The binder covers a patch of short strands and loops on a bacterial SH3 domain-containing protein. The patch includes a proline- and threonine-bearing loop, a neighbouring arginine and glutamate, and the tyrosine that ends the chain.

Target sequence: MSRYALLGLGVAASVLVAQAMPATAQRTGRCIVSDPTGTRLNVRNAPQGDVIGRLRNGTEVRIIDTARDHKGQPWAYVGYWRGGRIGWVFREFISCY

Starting design, a helical minibinder of 86 residues: QISLEDIRIIIRHLEVMDEIKDDSDPDLRRIKRLFRRVKRRNGGNLSNPEELSEEDREELVRTHRQQLRVVGRFRDFVVEKLGKNQ

This is the structural model for those sequences.
Amino acid sequence: MSRYALLGLGVAASVLVAQAMPATAQRTGRCIVSDPTGTRLNVRNAPQGDVIGRLRNGTEVRIIDTARDHKGQPWAYVGYWRGGRIGWVFREFISCY
Amino acid sequence: QISLEDIRIIIRHLEVMDEIKDDSDPDLRRIKRLFRRVKRRNGGNLSNPEELSEEDREELVRTHRQQLRVVGRFRDFVVEKLGKNQ
């Protein structure tokens, strides 16, 4: 991840191009919990698994991995945007602006 | 740039809000007005979201953020339309 690890401006020539500039129009990988039901978003131990926690709308997260459940519905394994891992959430209830 | 997957999700959520018949809530009225304005600029529907301008995508994102602050007041309708897949 370490998308912001390019603080070393004195590095090799032109290598800055490789970091895909957080200042560009590219999405930074920052997503938010966007549950349209207005309730907190369940966090689960697996796609369609047991609820192990909940997240408020607007919580900033990052997608670490994705998977589909047995019905083909997409799930995302997320962590806090600037923190540790959380768990599996329904993919349609997060938005990566 | 927001992905096409995220734009389709936003549109689905906003279409559900647009179907709510309650016109007494000022936040819902604003969300519908903003969303309908984007639809009007795009021929009355958003069936081809890949053709949206950057400005319209940004407006949809802004509108979706406003929706997130008010969805709890319409929870039963939204759950009926989108299901309980969380």

At the start, binder helix 1 runs along target R91, E92 and C96, helix 3 meets Y97 and S34, and helix 4 lies against the loop from P36 to T39. All structures and outcomes here are model predictions, and none has been tested experimentally. Each candidate is built on the incumbent, the best design so far, and compared with it. Changes always refer to binder residues.

## Candidate 1: Q1->D/R65->I

Binder Q1, at the N-terminus, grazes target R27, while R65 in helix 3 rests against target Y97. For this variant, binding probably deteriorates, so the incumbent stays.

D1 still only grazes R27, and I65 keeps the tyrosine contact. These nearly unchanged contacts do not explain the loss.

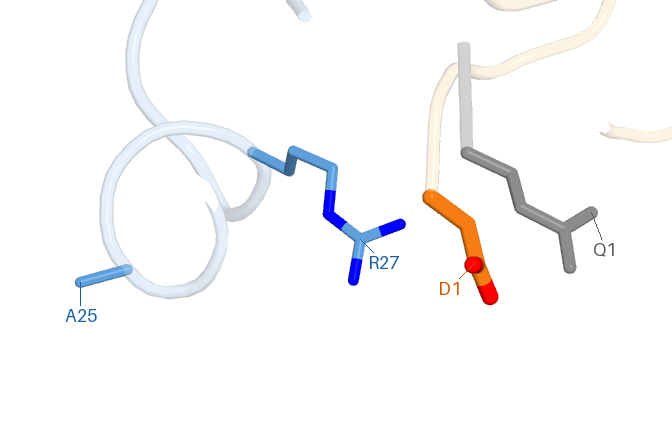
Q1->D near target A25 and R27, with the old side chain gray, the new one orange and target residues blue. These views use one predicted model apiece and draw its polar contacts as dashes; the discussion ignores those that don't recur across predictions.

## Candidate 2: Q1->L/R65->Y

The same two residues, near target R27 and Y97, now become leucine and tyrosine. In silico this looks like a downgrade, and it is dropped.

L1 remains peripheral. Y65 touches target I32 as well as Y97, but binder I10 loses Y97. The large ring may disturb the way helices 1 and 3 share that tyrosine.

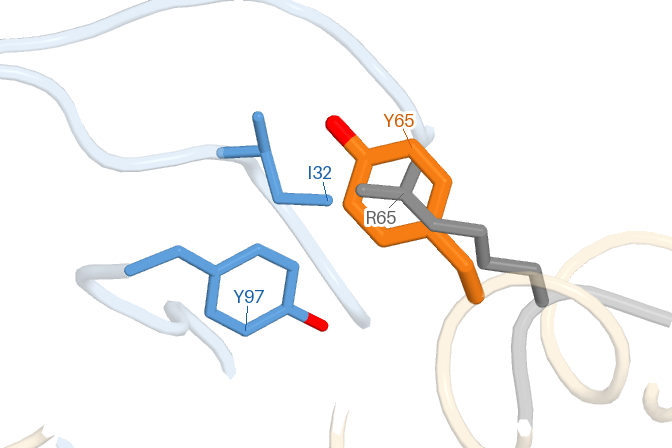
R65->Y with target I32 and Y97.

## Candidate 3: V71->A

Binder V71, in the loop between helices 3 and 4, lies against target P36 and G38. In silico, alanine should raise affinity, and this becomes the incumbent.

A71 keeps P36 and gives up G38. As the only change, it earns the credit. A smaller side chain may let the target loop settle more comfortably against the binder.

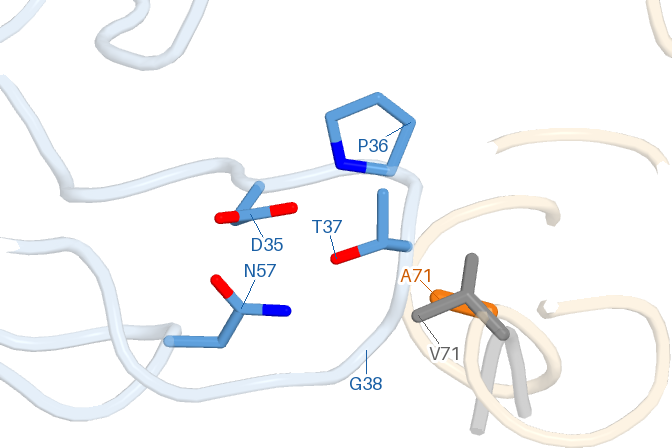
V71->A beside target D35, P36, T37, G38 and N57.

## Candidate 4: I2->L/R75->Q

Binder I2 brushes target C96 and Y97. R75, in helix 4, lies along target T37 and T39 and hydrogen-bonds to the T37 backbone. The variant is predicted to perform worse than the incumbent and is set aside.

L2 settles on Y97, but Q75 hardly reaches either threonine. Elsewhere, binder Q86 gains target W75, and binder E5 loses its packing against R91. The shorter reach at 75 is a plausible cause, though it is not isolated.

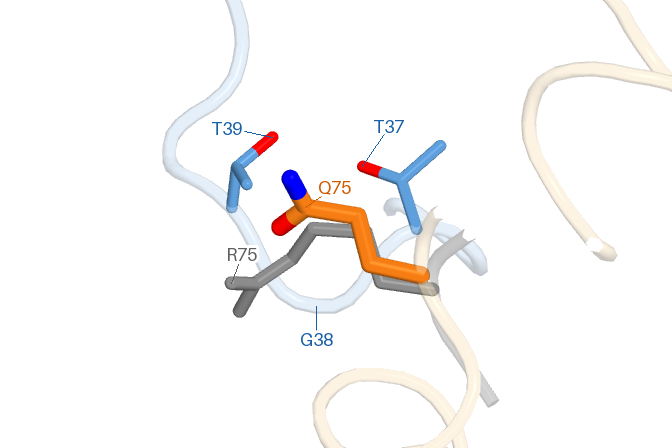
R75->Q with target T37, G38 and T39.

## Candidate 5: I2->L/R65->M

Binder I2 skims the target's last two residues, and R65 leans on Y97. On this prediction, the pair would make binding much weaker, so neither is kept.

L2 contacts Y97, M65 spans target I32 and Y97, and binder I10 loses the tyrosine. As in candidate 2, reaching I32 coincides with losing the I10 contact, which suggests an unfavorable rearrangement around Y97.

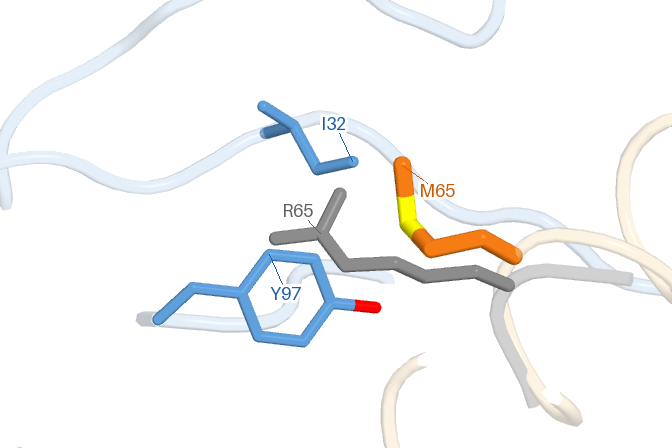
R65->M with target I32 and Y97.

## Candidate 6: R65->I/L82->F

Binder R65 sits on target Y97, and L82 in helix 4 touches only P36. The model indicates improved binding, and both changes enter the incumbent.

I65 holds Y97, while F82 extends across target P36, E92 and F93. Binder H13 gains a hydrogen bond to the E92 backbone and I2 gains Y97, although E5 loses its packing against R91. Aromatic rings pair well with proline and phenylalanine, so F82 is the likelier contributor, especially as I65 was also part of candidate 1. Neither change is tested alone.

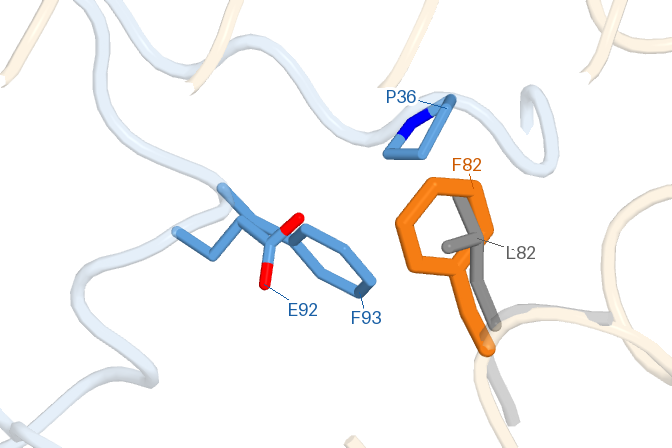
L82->F with target P36, E92 and F93.

## Candidate 7: D23->E/F74->N

Binder D23 and F74 both lie in loops and have no lasting contact with the target. For this variant, binding probably improves, and both changes are carried forward.

Neither new residue engages the target. Packing is even lost between binder I2 and Y97, R12 and E92, and A71 and P36. The contacts do not explain the gain, which may arise within the binder's own structure.

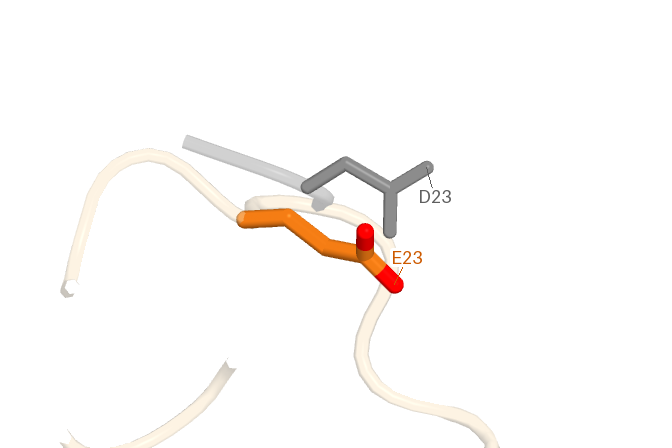
D23->E, with no target residue close enough to be drawn.

## Candidate 8: Q1->N/I65->V

Binder Q1 now has no stable target contact, and I65 rests on Y97. In silico this looks like a wash, so the incumbent stands.

N1 stays free and V65 keeps Y97. A slightly smaller branched side chain appears sufficient to meet the ring.

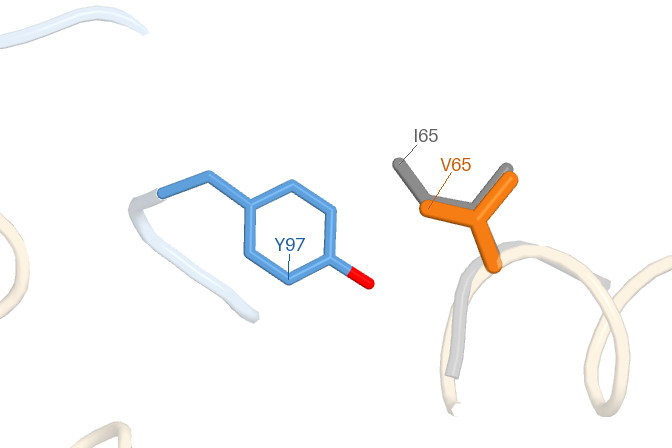
I65->V with target Y97.

## Candidate 9: Q1->N/R75->Y

Binder Q1 is off the interface, while R75 lies against target T39. In silico, these changes should not appreciably alter affinity, and they are not adopted.

N1 again stays clear, and Y75 covers T37 and T39. Since a neutral ring can stand in for arginine, reach may matter more than charge here.

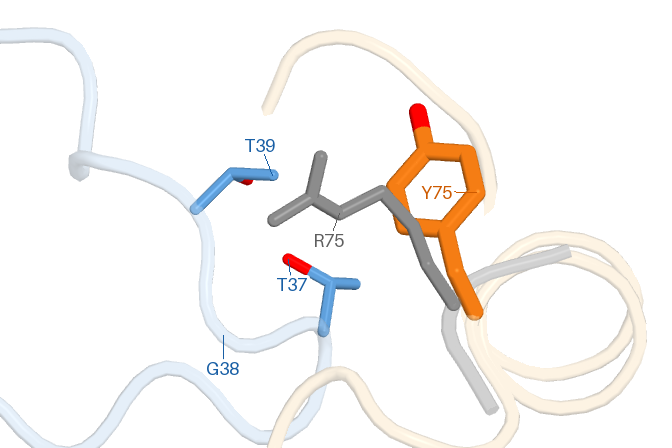
R75->Y with target T37, G38 and T39.

## Candidate 10: H13->Y/V61->M

Binder H13, in helix 1, touches target P36 and hydrogen-bonds to the E92 backbone. V61, in helix 3, contacts Y97. The variant is predicted to perform far worse than the incumbent and is discarded.

Y13 touches P36 and F93 and hydrogen-bonds to E92, while M61 reaches S95 as well as Y97. Binder H64 gains S34 and A71 regains P36. However, I10 and I65 both lose Y97, and H64 loses its hydrogen bond to it. The added bulk probably disrupts the group around the tyrosine, though either change could be responsible.

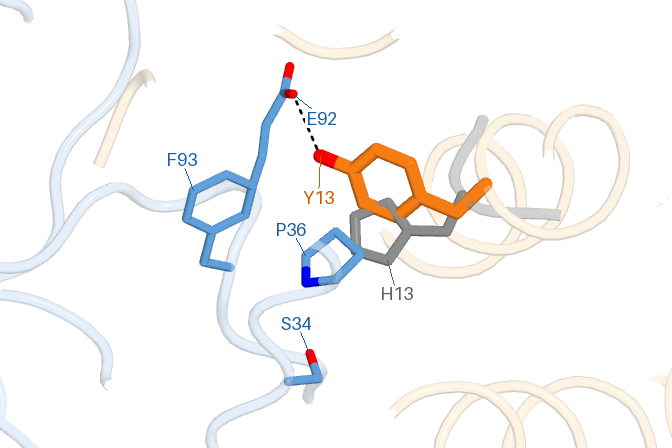
H13->Y with target S34, P36, E92 and F93.

## Candidate 11: Q1->H/G72->A

Binder Q1 makes no regular contact, and G72, in the loop before helix 4, skims target P36, T37 and G38. On this prediction, the changes would make binding much weaker, and both are rejected.

Neither H1 nor A72 holds on to the target, so the contacts say little about why. Glycine allows backbone angles that other residues resist, and this loop may need them.

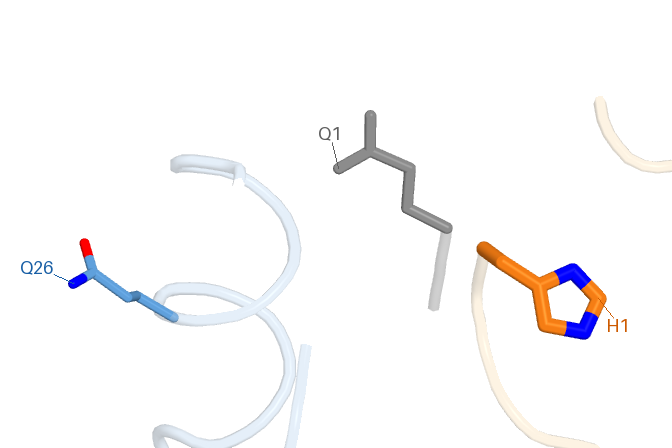
Q1->H near target Q26.

## Candidate 12: D6->N/I9->L

In helix 1, binder D6 forms a salt bridge with target R91, touches C96 and hydrogen-bonds to its backbone. I9 lies across R91 and E92. The model indicates severely impaired binding, so the incumbent remains.

N6 still touches C96 but loses the backbone bond, and its salt bridge becomes a neutral hydrogen bond. L9 keeps only E92. Binder E5 loses its own bridge to R91, and I10 and H64 lose their links to Y97. New contacts from R12 to E92, H64 to S95 and L68 to N57 apparently cannot compensate. Both changes loosen the hold on R91, which likely shifts the wider interface.

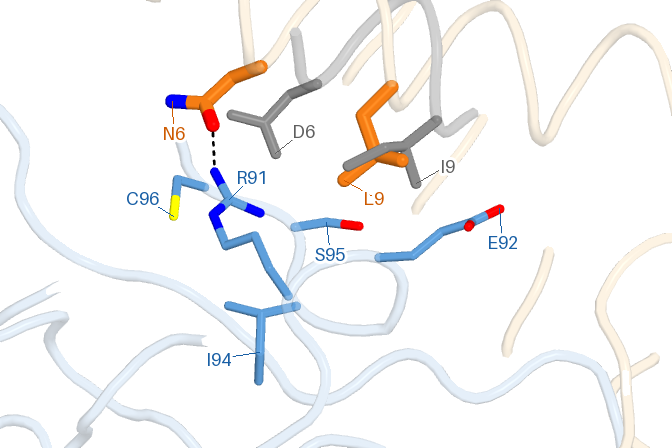
D6->N/I9->L with target R91, E92, I94, S95 and C96.

## Candidate 13: I65->K/F82->L

Binder I65 contacts target Y97, and F82 spans P36 and F93. For this variant, binding probably deteriorates, and it is not kept.

K65 still meets Y97, but L82 reaches only P36, and binder H13 loses its bond to the E92 backbone. This roughly reverses candidate 6 and supports a ring at 82, although the lysine may share the blame.

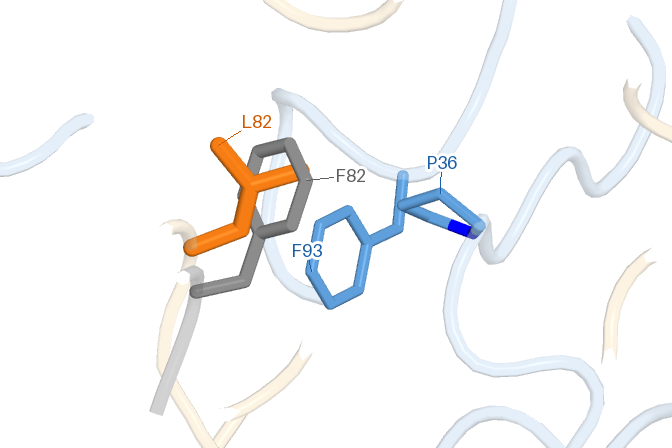
F82->L with target P36 and F93.

## Candidate 14: E5->R/L68->K

Binder E5, in helix 1, forms a salt bridge with target R91, and L68 in helix 3 rests on S34. In silico this looks like a major downgrade, and it is dropped.

R5 still touches R91 but places a positive charge near both that residue and target R68. K68 on the binder only grazes I32, S34 and Y97. Charge repulsion and lost nonpolar packing could each contribute.

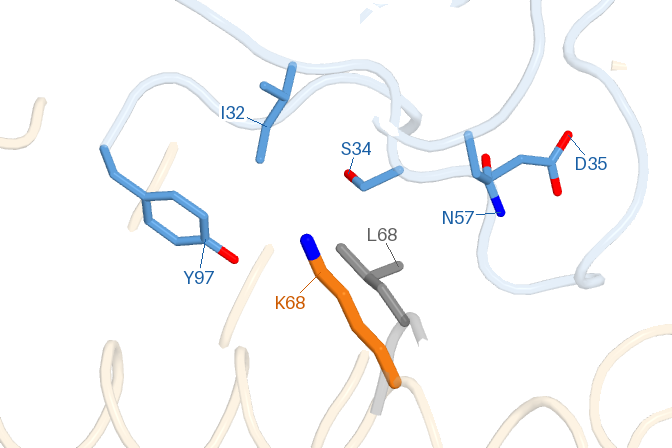
L68->K with target I32, S34, D35, N57 and Y97.

## Candidate 15: I9->L/R75->S

Binder I9 lies against target R91 and E92, and R75 against T39. In silico, this pair should lower affinity sharply, so the incumbent stays.

L9 again loses R91, and S75 only brushes T37, while binder I2 gains Y97. Leucine branches farther from the backbone than isoleucine and may fit the arginine less well. Serine is probably too short to cover the threonines.

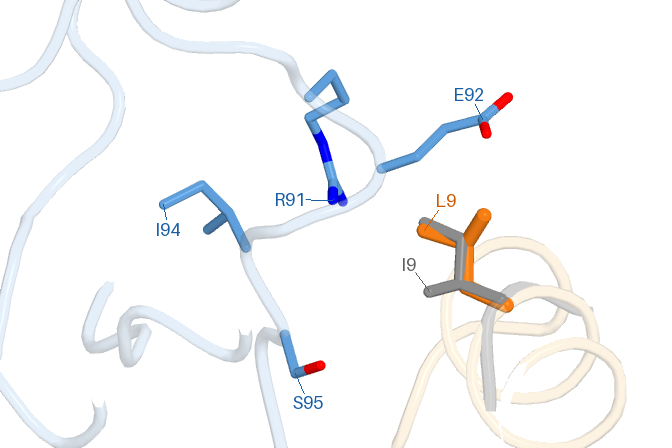
I9->L with target R91, E92, I94 and S95.

## Candidate 16: H64->Y/G72->R

Binder H64, in helix 3, hydrogen-bonds to target Y97, and G72 passes close to P36, T37 and G38. The variant is predicted to perform far worse than the incumbent and is rejected.

The model cannot place this binder reliably, so no new contacts can be read. Both residues grow, and crowding at either site is possible. As in candidate 11, a large predicted loss accompanies replacement of G72.

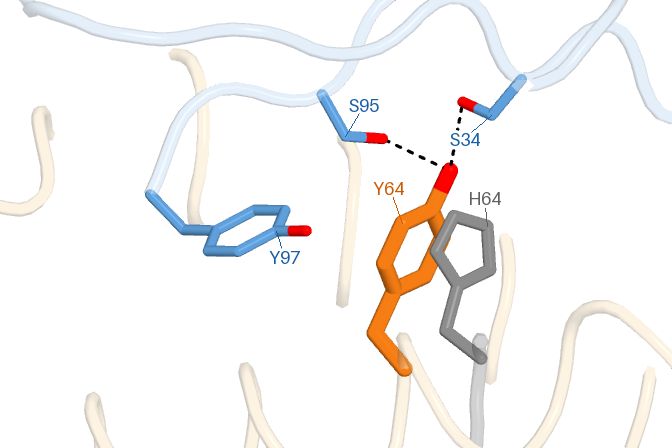
H64->Y with target S34, S95 and Y97.

## Candidate 17: R12->K/V61->I

Binder R12, in helix 1, forms a salt bridge with target E92, and V61 touches Y97. On this prediction, the changes would leave binding about the same, and the incumbent is retained.

K12 keeps the bridge and also lies against E92. I61 keeps Y97, and binder I2 gains it. Both changes preserve the original chemistry, which likely explains why they are tolerated.

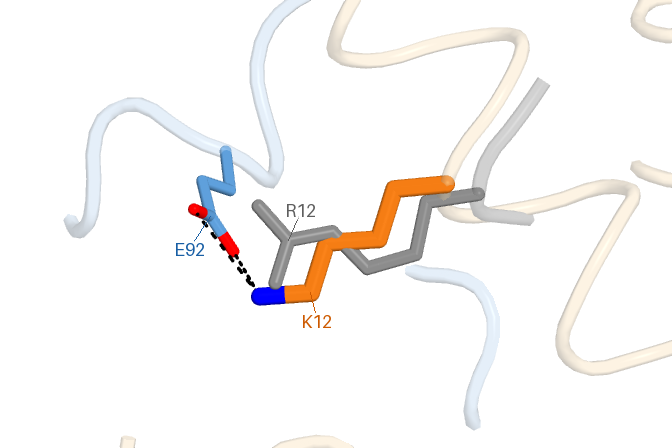
R12->K with target E92.

## Candidate 18: D6->M

Binder D6 links target R91 to the C96 backbone through its salt bridge and hydrogen bond. The model indicates greatly impaired binding with methionine, and the change is discarded.

No dependable bound arrangement emerges. This lone change shows that the prediction depends heavily on position 6, probably because methionine can replace neither aspartate's charge nor its hydrogen bonding.

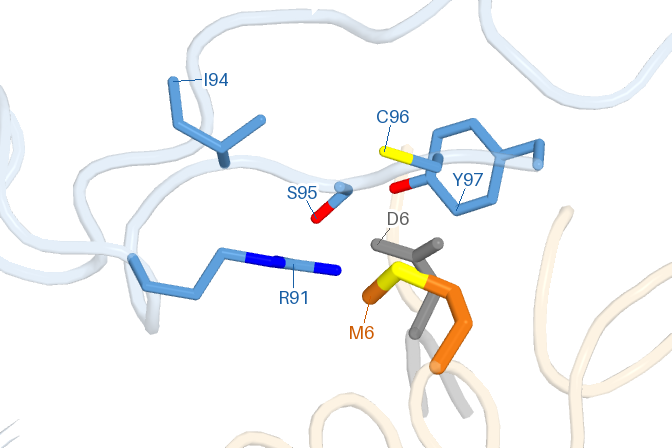
D6->M with target R91, I94, S95, C96 and Y97.

## What the target wants

The best design is candidate 7, which carries R65->I/V71->A/L82->F/D23->E/F74->N. It is predicted to bind far better than the start, and its interface is modelled with confidence.

Final sequence: QISLEDIRIIIRHLEVMDEIKDESDPDLRRIKRLFRRVKRRNGGNLSNPEELSEEDREELVRTHIQQLRVAGRNRDFVVEKFGKNQ

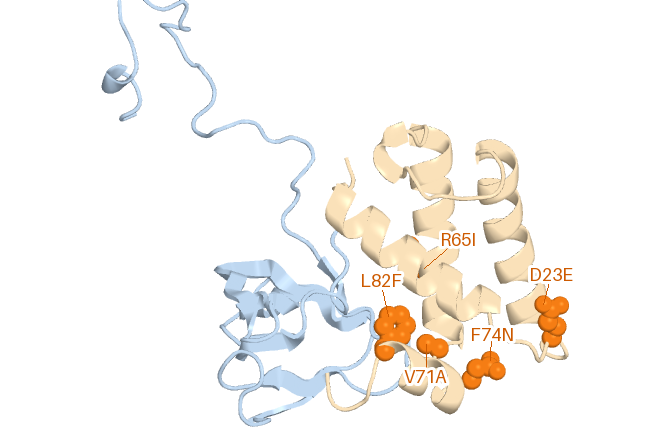
The final complex, with the target pale blue, the binder pale orange and side chains that differ from the start as orange spheres.

Along helix 1, the predictions favor complementary charges: binder E5 and especially D6 facing target R91, and arginine or lysine at 12 facing E92. I9 lies across both target residues, and H13 links P36 to the E92 backbone.

Around target Y97, they favor compact nonpolar side chains, with I10 and valine or isoleucine at binder positions 61 and 65. H64 supplies a hydrogen bond, and L68 covers nearby S34.

At the target's P36 to T39 loop, they favor small residues at binder 71 and 72 and a long or aromatic one at 75. V78 and V79, never varied, add nonpolar cover, and F82 joins P36 to F93. In the binder's tail, the N85 backbone bonds to target R44, and Q86 touches F90 and F93.

The predictions argue against removing the acids near R91, crowding Y97, shortening residue 75, or replacing I9 or G72, though most of this evidence comes from paired changes. Added contacts that come at the expense of those around R91 and Y97 are best avoided.